Nanobody design against a bacterial protein annotated as "Signal peptide prediction"

This site asks a binder to cover nonpolar surface while accommodating charges of both signs. Methionines and a proline lie among acidic side chains, arginines and histidines, spread over helices and loops. The target is a bacterial protein labelled "Signal peptide prediction", possibly one domain of it. All structures and outcomes here are computed, and none has been measured.

Target sequence: MSKLIPLSRRILAYIWASPYTLLGVTIGLLLGGQFRWFEGVIEIHSRRIANLLEGLWVPAMALTLGHVVFGHDGDALEMTRVHERVHVRQYERWGPAFVPAYLIYWWLLQRRGQDGYRENPFEIEAYEADTPQWH

Starting nanobody: QVQLQESGGGLVQAGGSLRLSCAASGSISYIVDTGWYRQAPGKQRELLASITYSGSTDYADSVKDRFTISRDNAKNTVYLQINSLKPEDTAVYYCNSGIFDPYYIYQDYWGQGTQVTVSS

A model of the two together, with the target as the first chain:
Amino acid sequence: MSKLIPLSRRILAYIWASPYTLLGVTIGLLLGGQFRWFEGVIEIHSRRIANLLEGLWVPAMALTLGHVVFGHDGDALEMTRVHERVHVRQYERWGPAFVPAYLIYWWLLQRRGQDGYRENPFEIEAYEADTPQWH
Amino acid sequence: QVQLQESGGGLVQAGGSLRLSCAASGSISYIVDTGWYRQAPGKQRELLASITYSGSTDYADSVKDRFTISRDNAKNTVYLQINSLKPEDTAVYYCNSGIFDPYYIYQDYWGQGTQVTVSS
Repeated sequence: MSKLIPLSRRILAYIWASPYTLLGVTIGLLLGGQFRWFEGVIEIHSRRIANLLEGLWVPAMALTLGHVVFGHDGDALEMTRVHERVHVRQYERWGPAFVPAYLIYWWLLQRRGQDGYRENPFEIEAYEADTPQWH
Repeated sequence: QVQLQESGGGLVQAGGSLRLSCAASGSISYIVDTGWYRQAPGKQRELLASITYSGSTDYADSVKDRFTISRDNAKNTVYLQINSLKPEDTAVYYCNSGIFDPYYIYQDYWGQGTQVTVSS
């Protein structure tokens, strides 16, 4: 069920996640990104961003920072949109604490011999919301 | 499950050309990068060329003026055009590709290889 969110709550959500959103916009500008506003989120791609995502320790098809989502290209951004919107909502809930919380779960999972990425509760939530596209 | 299949190898006279293909099939969401390698008998496998999704290419110095890598994203296929072939180019040619599946899980895949033999 879709819920109407008052403008004041939307503004507070942007403020709460803003340190990451500002970092994301800064990175997008530095890497020559192409910016697109879509459904309350800034989607950014470029050749340099694609190279960055490929070079991560865990390579990513798309990456969320607050209300910014990086992708390899427009197709990658479209294909991952539902998944990454869950991360945007997680940034809105956790604010500045999101990345530390994510990394603490990663560390705890690794200490238990589990995959810090695949078993991370934040990633499980995103996968469960994203209906598989390969039917 | 994803499979890479090389094709286009064979026997060719020195100075000739071949176009190698690396076709990806299976449960693919996104193909990130593809590299072409070769391994001659008694030698270590060497990287010849690579191409990223964004179209960025890189070539080994030994082949940069004779080999061209390209991609066709609609066919999930990467090509290696190999020109001015020399007997020392004789080897098994392999492709390697980094691929995201529909669950956005990244894995590297290797093809089985295609033989290129250059006669003098």

Numbering runs sequentially along each chain, without an antibody scheme. In the starting model, the binder's CDR1 lies against target M61, H72, D73, A76 and E54, CDR2 meets D73, and CDR3 reaches from P59 to R118, Y127 and D130. Mutations always refer to the binder, and each mutant is built on and compared with the incumbent, the best design so far.

T52W with I105E ranks lower than the starting design. Binder T52 in CDR2 only grazes target E54, while I105 in CDR3 rests against target R118. The mutant adds bulk at one position and charge at the other, but it cannot be placed reliably on the target, so neither mutation can be singled out.

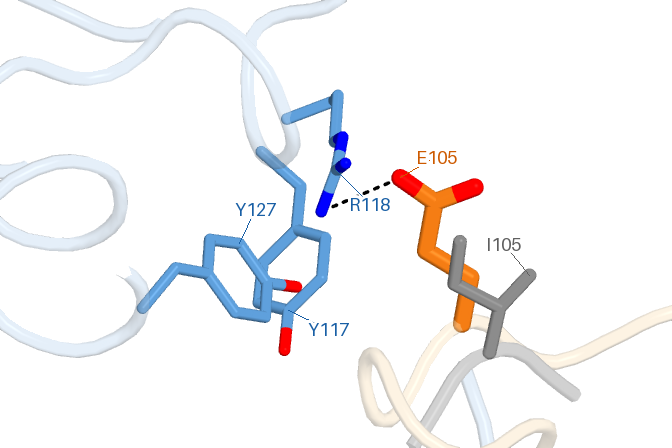
I105E is shown near target Y117, R118 and Y127, with the old side chain gray, the new one orange and target residues blue. The close-ups each come from a single predicted structure, whose polar contacts are dashed; the discussion ignores those that don't recur across predictions.

S29Q with G55P is a poorer predicted binder. S29 in CDR1 brushes target M61 and M79, and G55 in CDR2 has no steady partner. Proline may restrict a backbone shape that glycine allows, though the mutant's pose is too uncertain to tell.

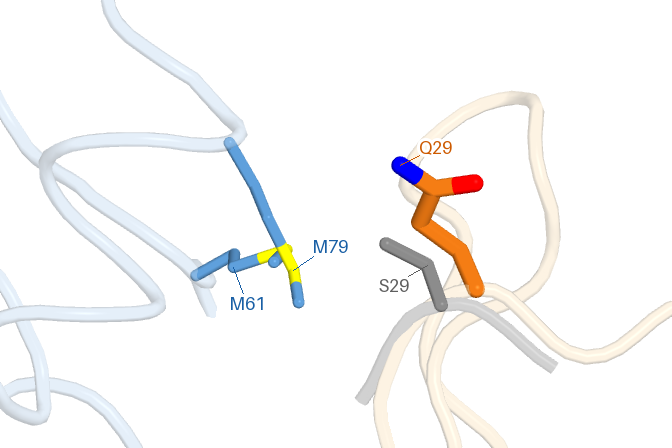
S29Q is shown beside target M61 and M79.

With Y30R, Y103L and Y106F, predicted affinity falls. Binder Y30 packs against target M61, H72, D73 and A76, Y103 makes a backbone hydrogen bond with target Y127, and Y106 lies on target P59. No dependable pose emerges. Losing the broadly engaged ring at 30 is a plausible cost, but all three tyrosines change together.

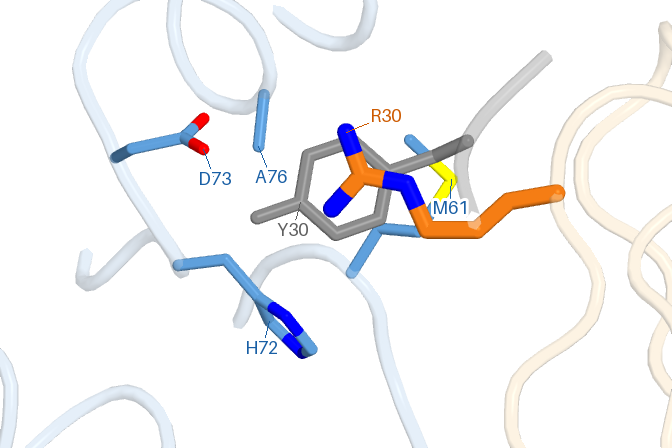
Y30R is shown among target M61, H72, D73 and A76.

Y53N with S54R ranks about level with the incumbent. Binder Y53 packs on and hydrogen-bonds to target D73, and S54 lightly touches target R47 and N51. Asparagine can still donate a hydrogen bond, whereas arginine may bring positive charge close to R47. The effects could offset each other, but the new contacts are unresolved.

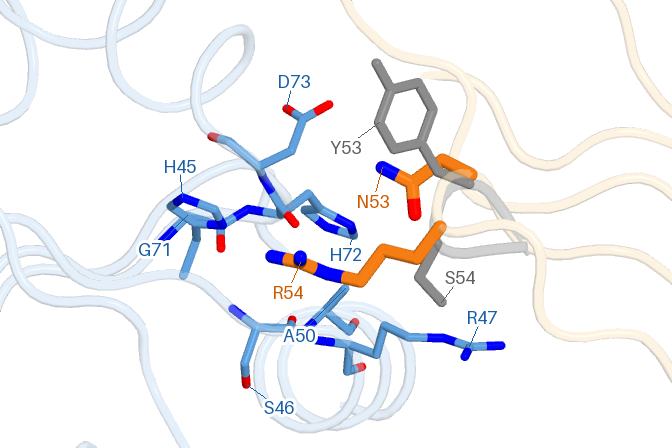
S54R and Y53N are shown near target R47, H72 and D73, with the mutant laid onto the earlier design's pose.

Y53T with F100Y ranks lower. Threonine may be too short to reach target D73 as tyrosine does. In CDR3, F100 covers target P59, A60 and M61, a nonpolar stretch of loop where an added hydroxyl could lack a partner. Both ideas are tentative because the mutant's placement is unclear.

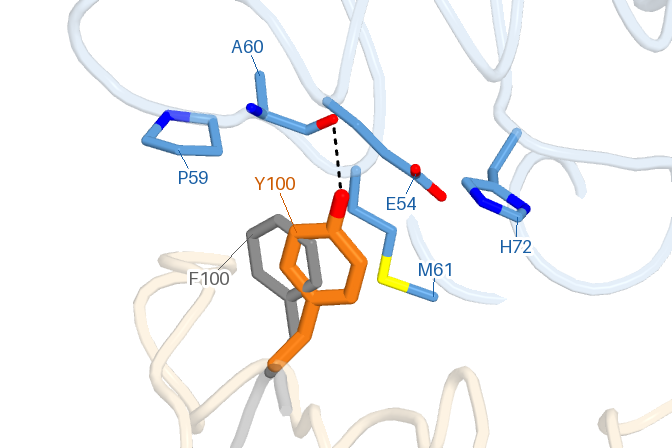
F100Y is shown with target E54, P59, A60, M61 and H72.

Predicted affinity falls with S29P and F100L. Proline constrains CDR1 where serine skims target M61 and M79, and leucine replaces the flat ring on target P59, A60 and M61. No firm pose results. Both replacements of F100 come in lower-ranking mutants, which suggests that the ring fits well, although neither is tested alone.

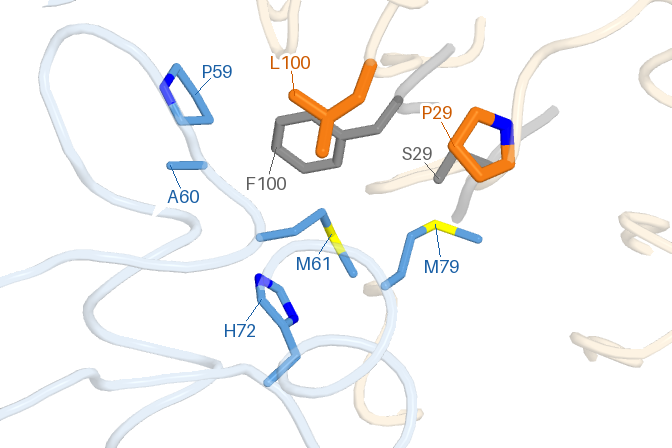
F100L and S29P are shown near target P59, A60, M61, H72 and M79.

G55S, Y104W and Y106W together give a poorer predicted binder. Binder Y104 packs against target M61, T80, H83 and D130, and hydrogen-bonds to D130 and the backbone of M79. Tryptophan lacks its hydroxyl and needs more room, as it also would at 106 against target P59, while serine reduces backbone freedom at 55. The model leaves open how this mutant sits.

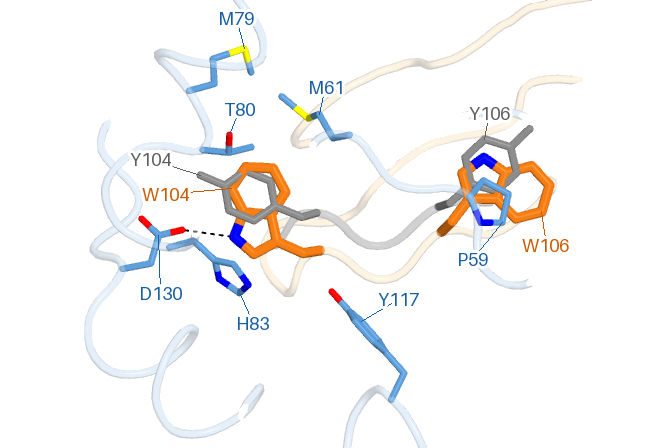
Y104W and Y106W are shown with target P59, M61, M79, T80, H83 and D130.

Y53N with I105E ranks higher and becomes the incumbent. Binder N53 gives up tyrosine's packing on target D73 but hydrogen-bonds to both D73 and D75, a natural role for an amide facing carboxylates. E105 keeps the packing against target R118 and adds a salt bridge. Each mutation has already appeared with another partner without a gain, so the benefit seems to depend on the combination.

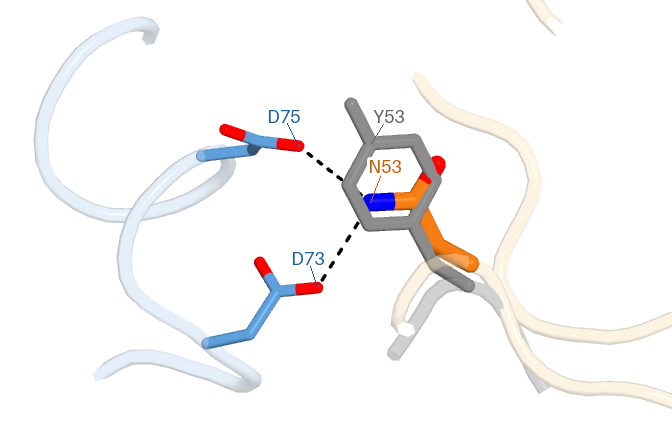
Y53N is shown with target D73 and D75, with the old binder laid onto the new pose.

With S29Y, D33R and Y103N, predicted affinity rises, and all three are carried forward. Binder Y29 packs on target M61 and M79, which serine hardly reached, and hydrogen-bonds to the M79 backbone. D33 in CDR1 held a negative charge close to target E54, whereas R33 packs against it and forms a salt bridge. N103 trades tyrosine's packing on target R118 and Y127 for a backbone hydrogen bond with R118.

Elsewhere, binder Y104 leaves M61 and gains Y127, Y106 gains a hydrogen bond to E54, and S54 packs on D73. Covering the methionines and relieving the repulsion are both likely contributors, but their shares cannot be separated.

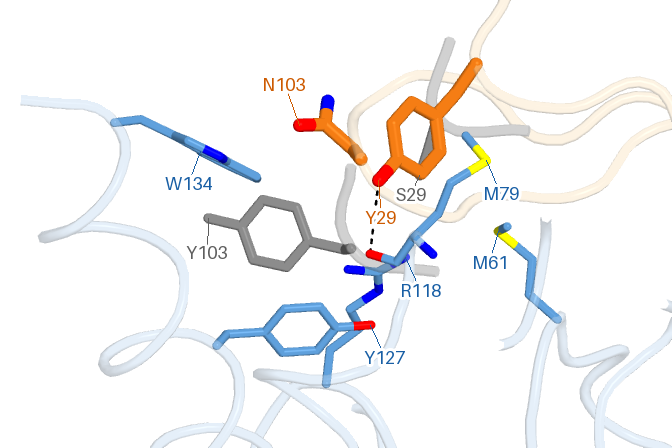
S29Y and Y103N are shown with target M61, M79, R118, Y127 and W134.

Y29D with V32L ranks far lower. Aspartate puts a short, charged group where binder Y29 covers target M61 and M79, and burying it there would probably be costly. Leucine may also crowd target H72, against which V32 packs. The mutant has no trustworthy pose to distinguish these explanations.

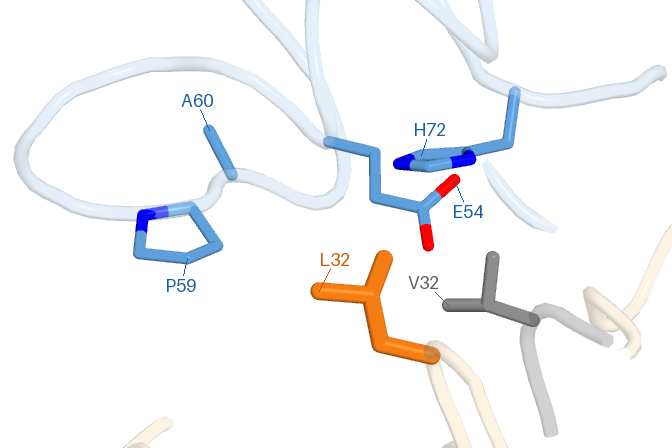
V32L is shown near target E54, P59, A60 and H72.

T52W with Q107G is a better predicted binder and takes over as incumbent. Binder T52 has no steady contact by this stage, but W52 packs on target R47, and a broad indole ring suits an arginine side chain. Binder S56 gains a hydrogen bond to R47 as well, while S54 loses its packing on D73. Position 107 in CDR3 makes no steady contact before or after, so contacts do not explain any part glycine plays. T52W also appeared in the first, lower-ranking mutant, so its value may depend on the surrounding sequence.

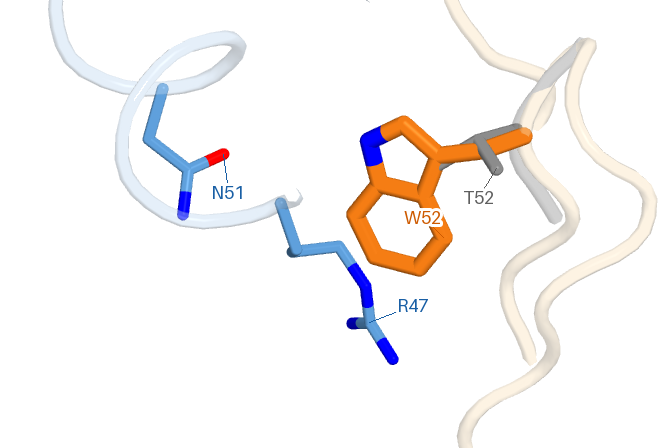
T52W is shown beside target R47 and N51.

Predicted affinity falls sharply with Y29D, Y30N and D58N. The mutations remove both CDR1 rings from target M61 and M79, including Y30, which also touches H72 and A76 and hydrogen-bonds to D73. They also neutralize binder D58 in CDR2, which forms a salt bridge with target R47. The new arrangement is uncertain. Y29D is common to this large drop and the earlier one, which makes it suspect without isolating it.

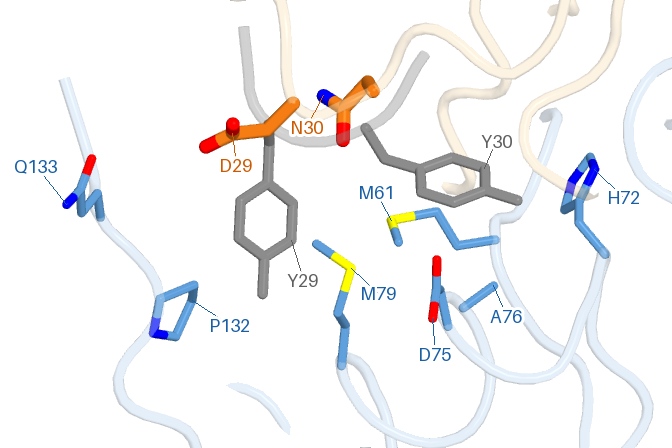
Y30N and Y29D are shown near target M61, H72, D75, A76 and M79, with the mutant laid onto the earlier design's pose.

S56T with Y106K ranks lower. Binder T56 only grazes target R47, to which serine hydrogen-bonds. K106 keeps tyrosine's packing on target E54 and P59 and swaps the hydrogen bond to E54 for a salt bridge. Binder E105 regains its packing and salt bridge with target R118, but R33 loses its packing on E54. Lysine may compete with R33 for the same carboxylate, and in any case the added salt bridges do not yield a better prediction.

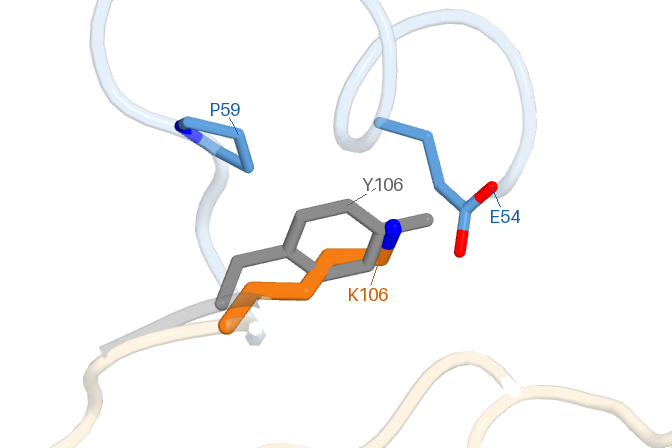
Y106K is shown with target E54 and P59.

Y104V, E105Q and Y106V make a much poorer predicted binder. Binder Y104 lies against target H83 and Y127 and hydrogen-bonds to D130, while Y106 packs on P59 and E54 and hydrogen-bonds to the latter. Valine offers neither the reach nor the hydroxyl. E105 only brushes target R118 in the incumbent, so the tyrosines are the likelier loss, though no reliable pose confirms this.

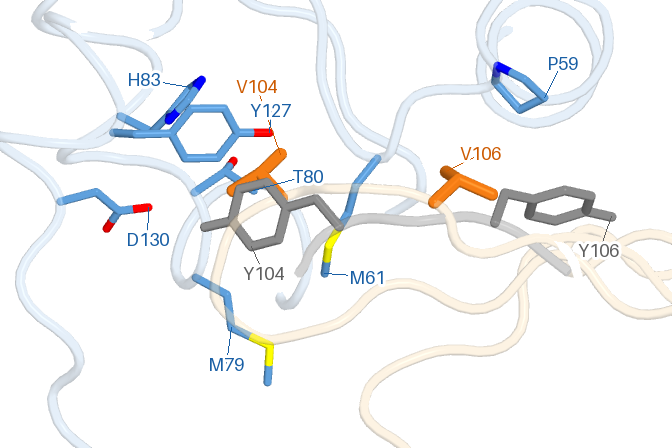
Y104V and Y106V are shown with target P59, H83, Y127 and D130.

With S27N and E105L, predicted affinity is essentially unchanged, and the incumbent stays. Position 27 in CDR1 has no steady contact with either side chain. L105 packs on target R118, which glutamate scarcely touches here, suggesting that a negative charge at 105 is dispensable in this background.

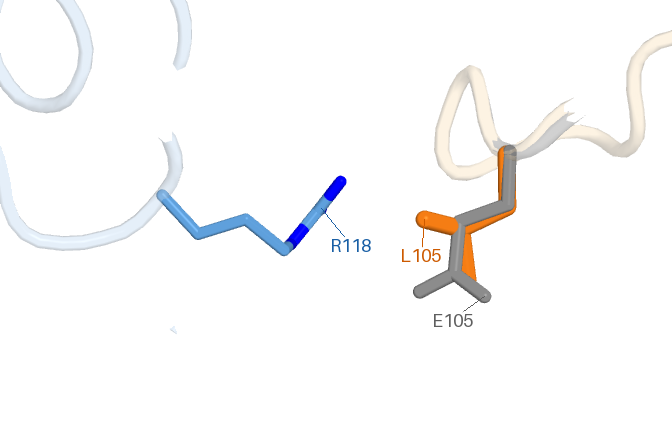
E105L is shown beside target R118.

The best design overall is the one produced by T52W with Q107G. It carries S29Y, D33R, T52W, Y53N, Y103N, I105E and Q107G, ranks far higher than the start, and has a confidently modelled interface.

Its sequence: QVQLQESGGGLVQAGGSLRLSCAASGSIYYIVRTGWYRQAPGKQRELLASIWNSGSTDYADSVKDRFTISRDNAKNTVYLQINSLKPEDTAVYYCNSGIFDPNYEYGDYWGQGTQVTVSS

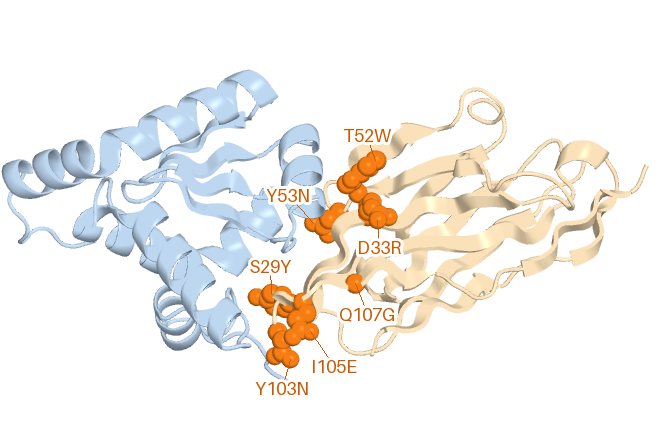
The whole final complex is shown with the target pale blue, the binder pale orange and the side chains that differ from the start as orange spheres.

The predictions favor aromatic cover for this target's nonpolar surface: binder Y29 and Y30 over M61 and M79, V32 alongside on H72, and F100 on the P59 to M61 loop. They favor tyrosines at 104 and 106, which combine packing with hydrogen bonds to target D130 and E54. Around the charged residues, the preferred arrangement has binder R33 facing E54, the amide of N53 meeting D73 and D75, and W52, S56 and D58 gathered on R47. Target R118 seems less demanding, making a backbone hydrogen bond with binder N103 and tolerating glutamate or leucine at 105.

Since every mutation was tested with others, these preferences are inferences. They argue against an acidic residue at binder 29 or 33, replacing the rings at 30, 100, 104 and 106, and giving up existing packing and hydrogen bonds merely to gain a salt bridge.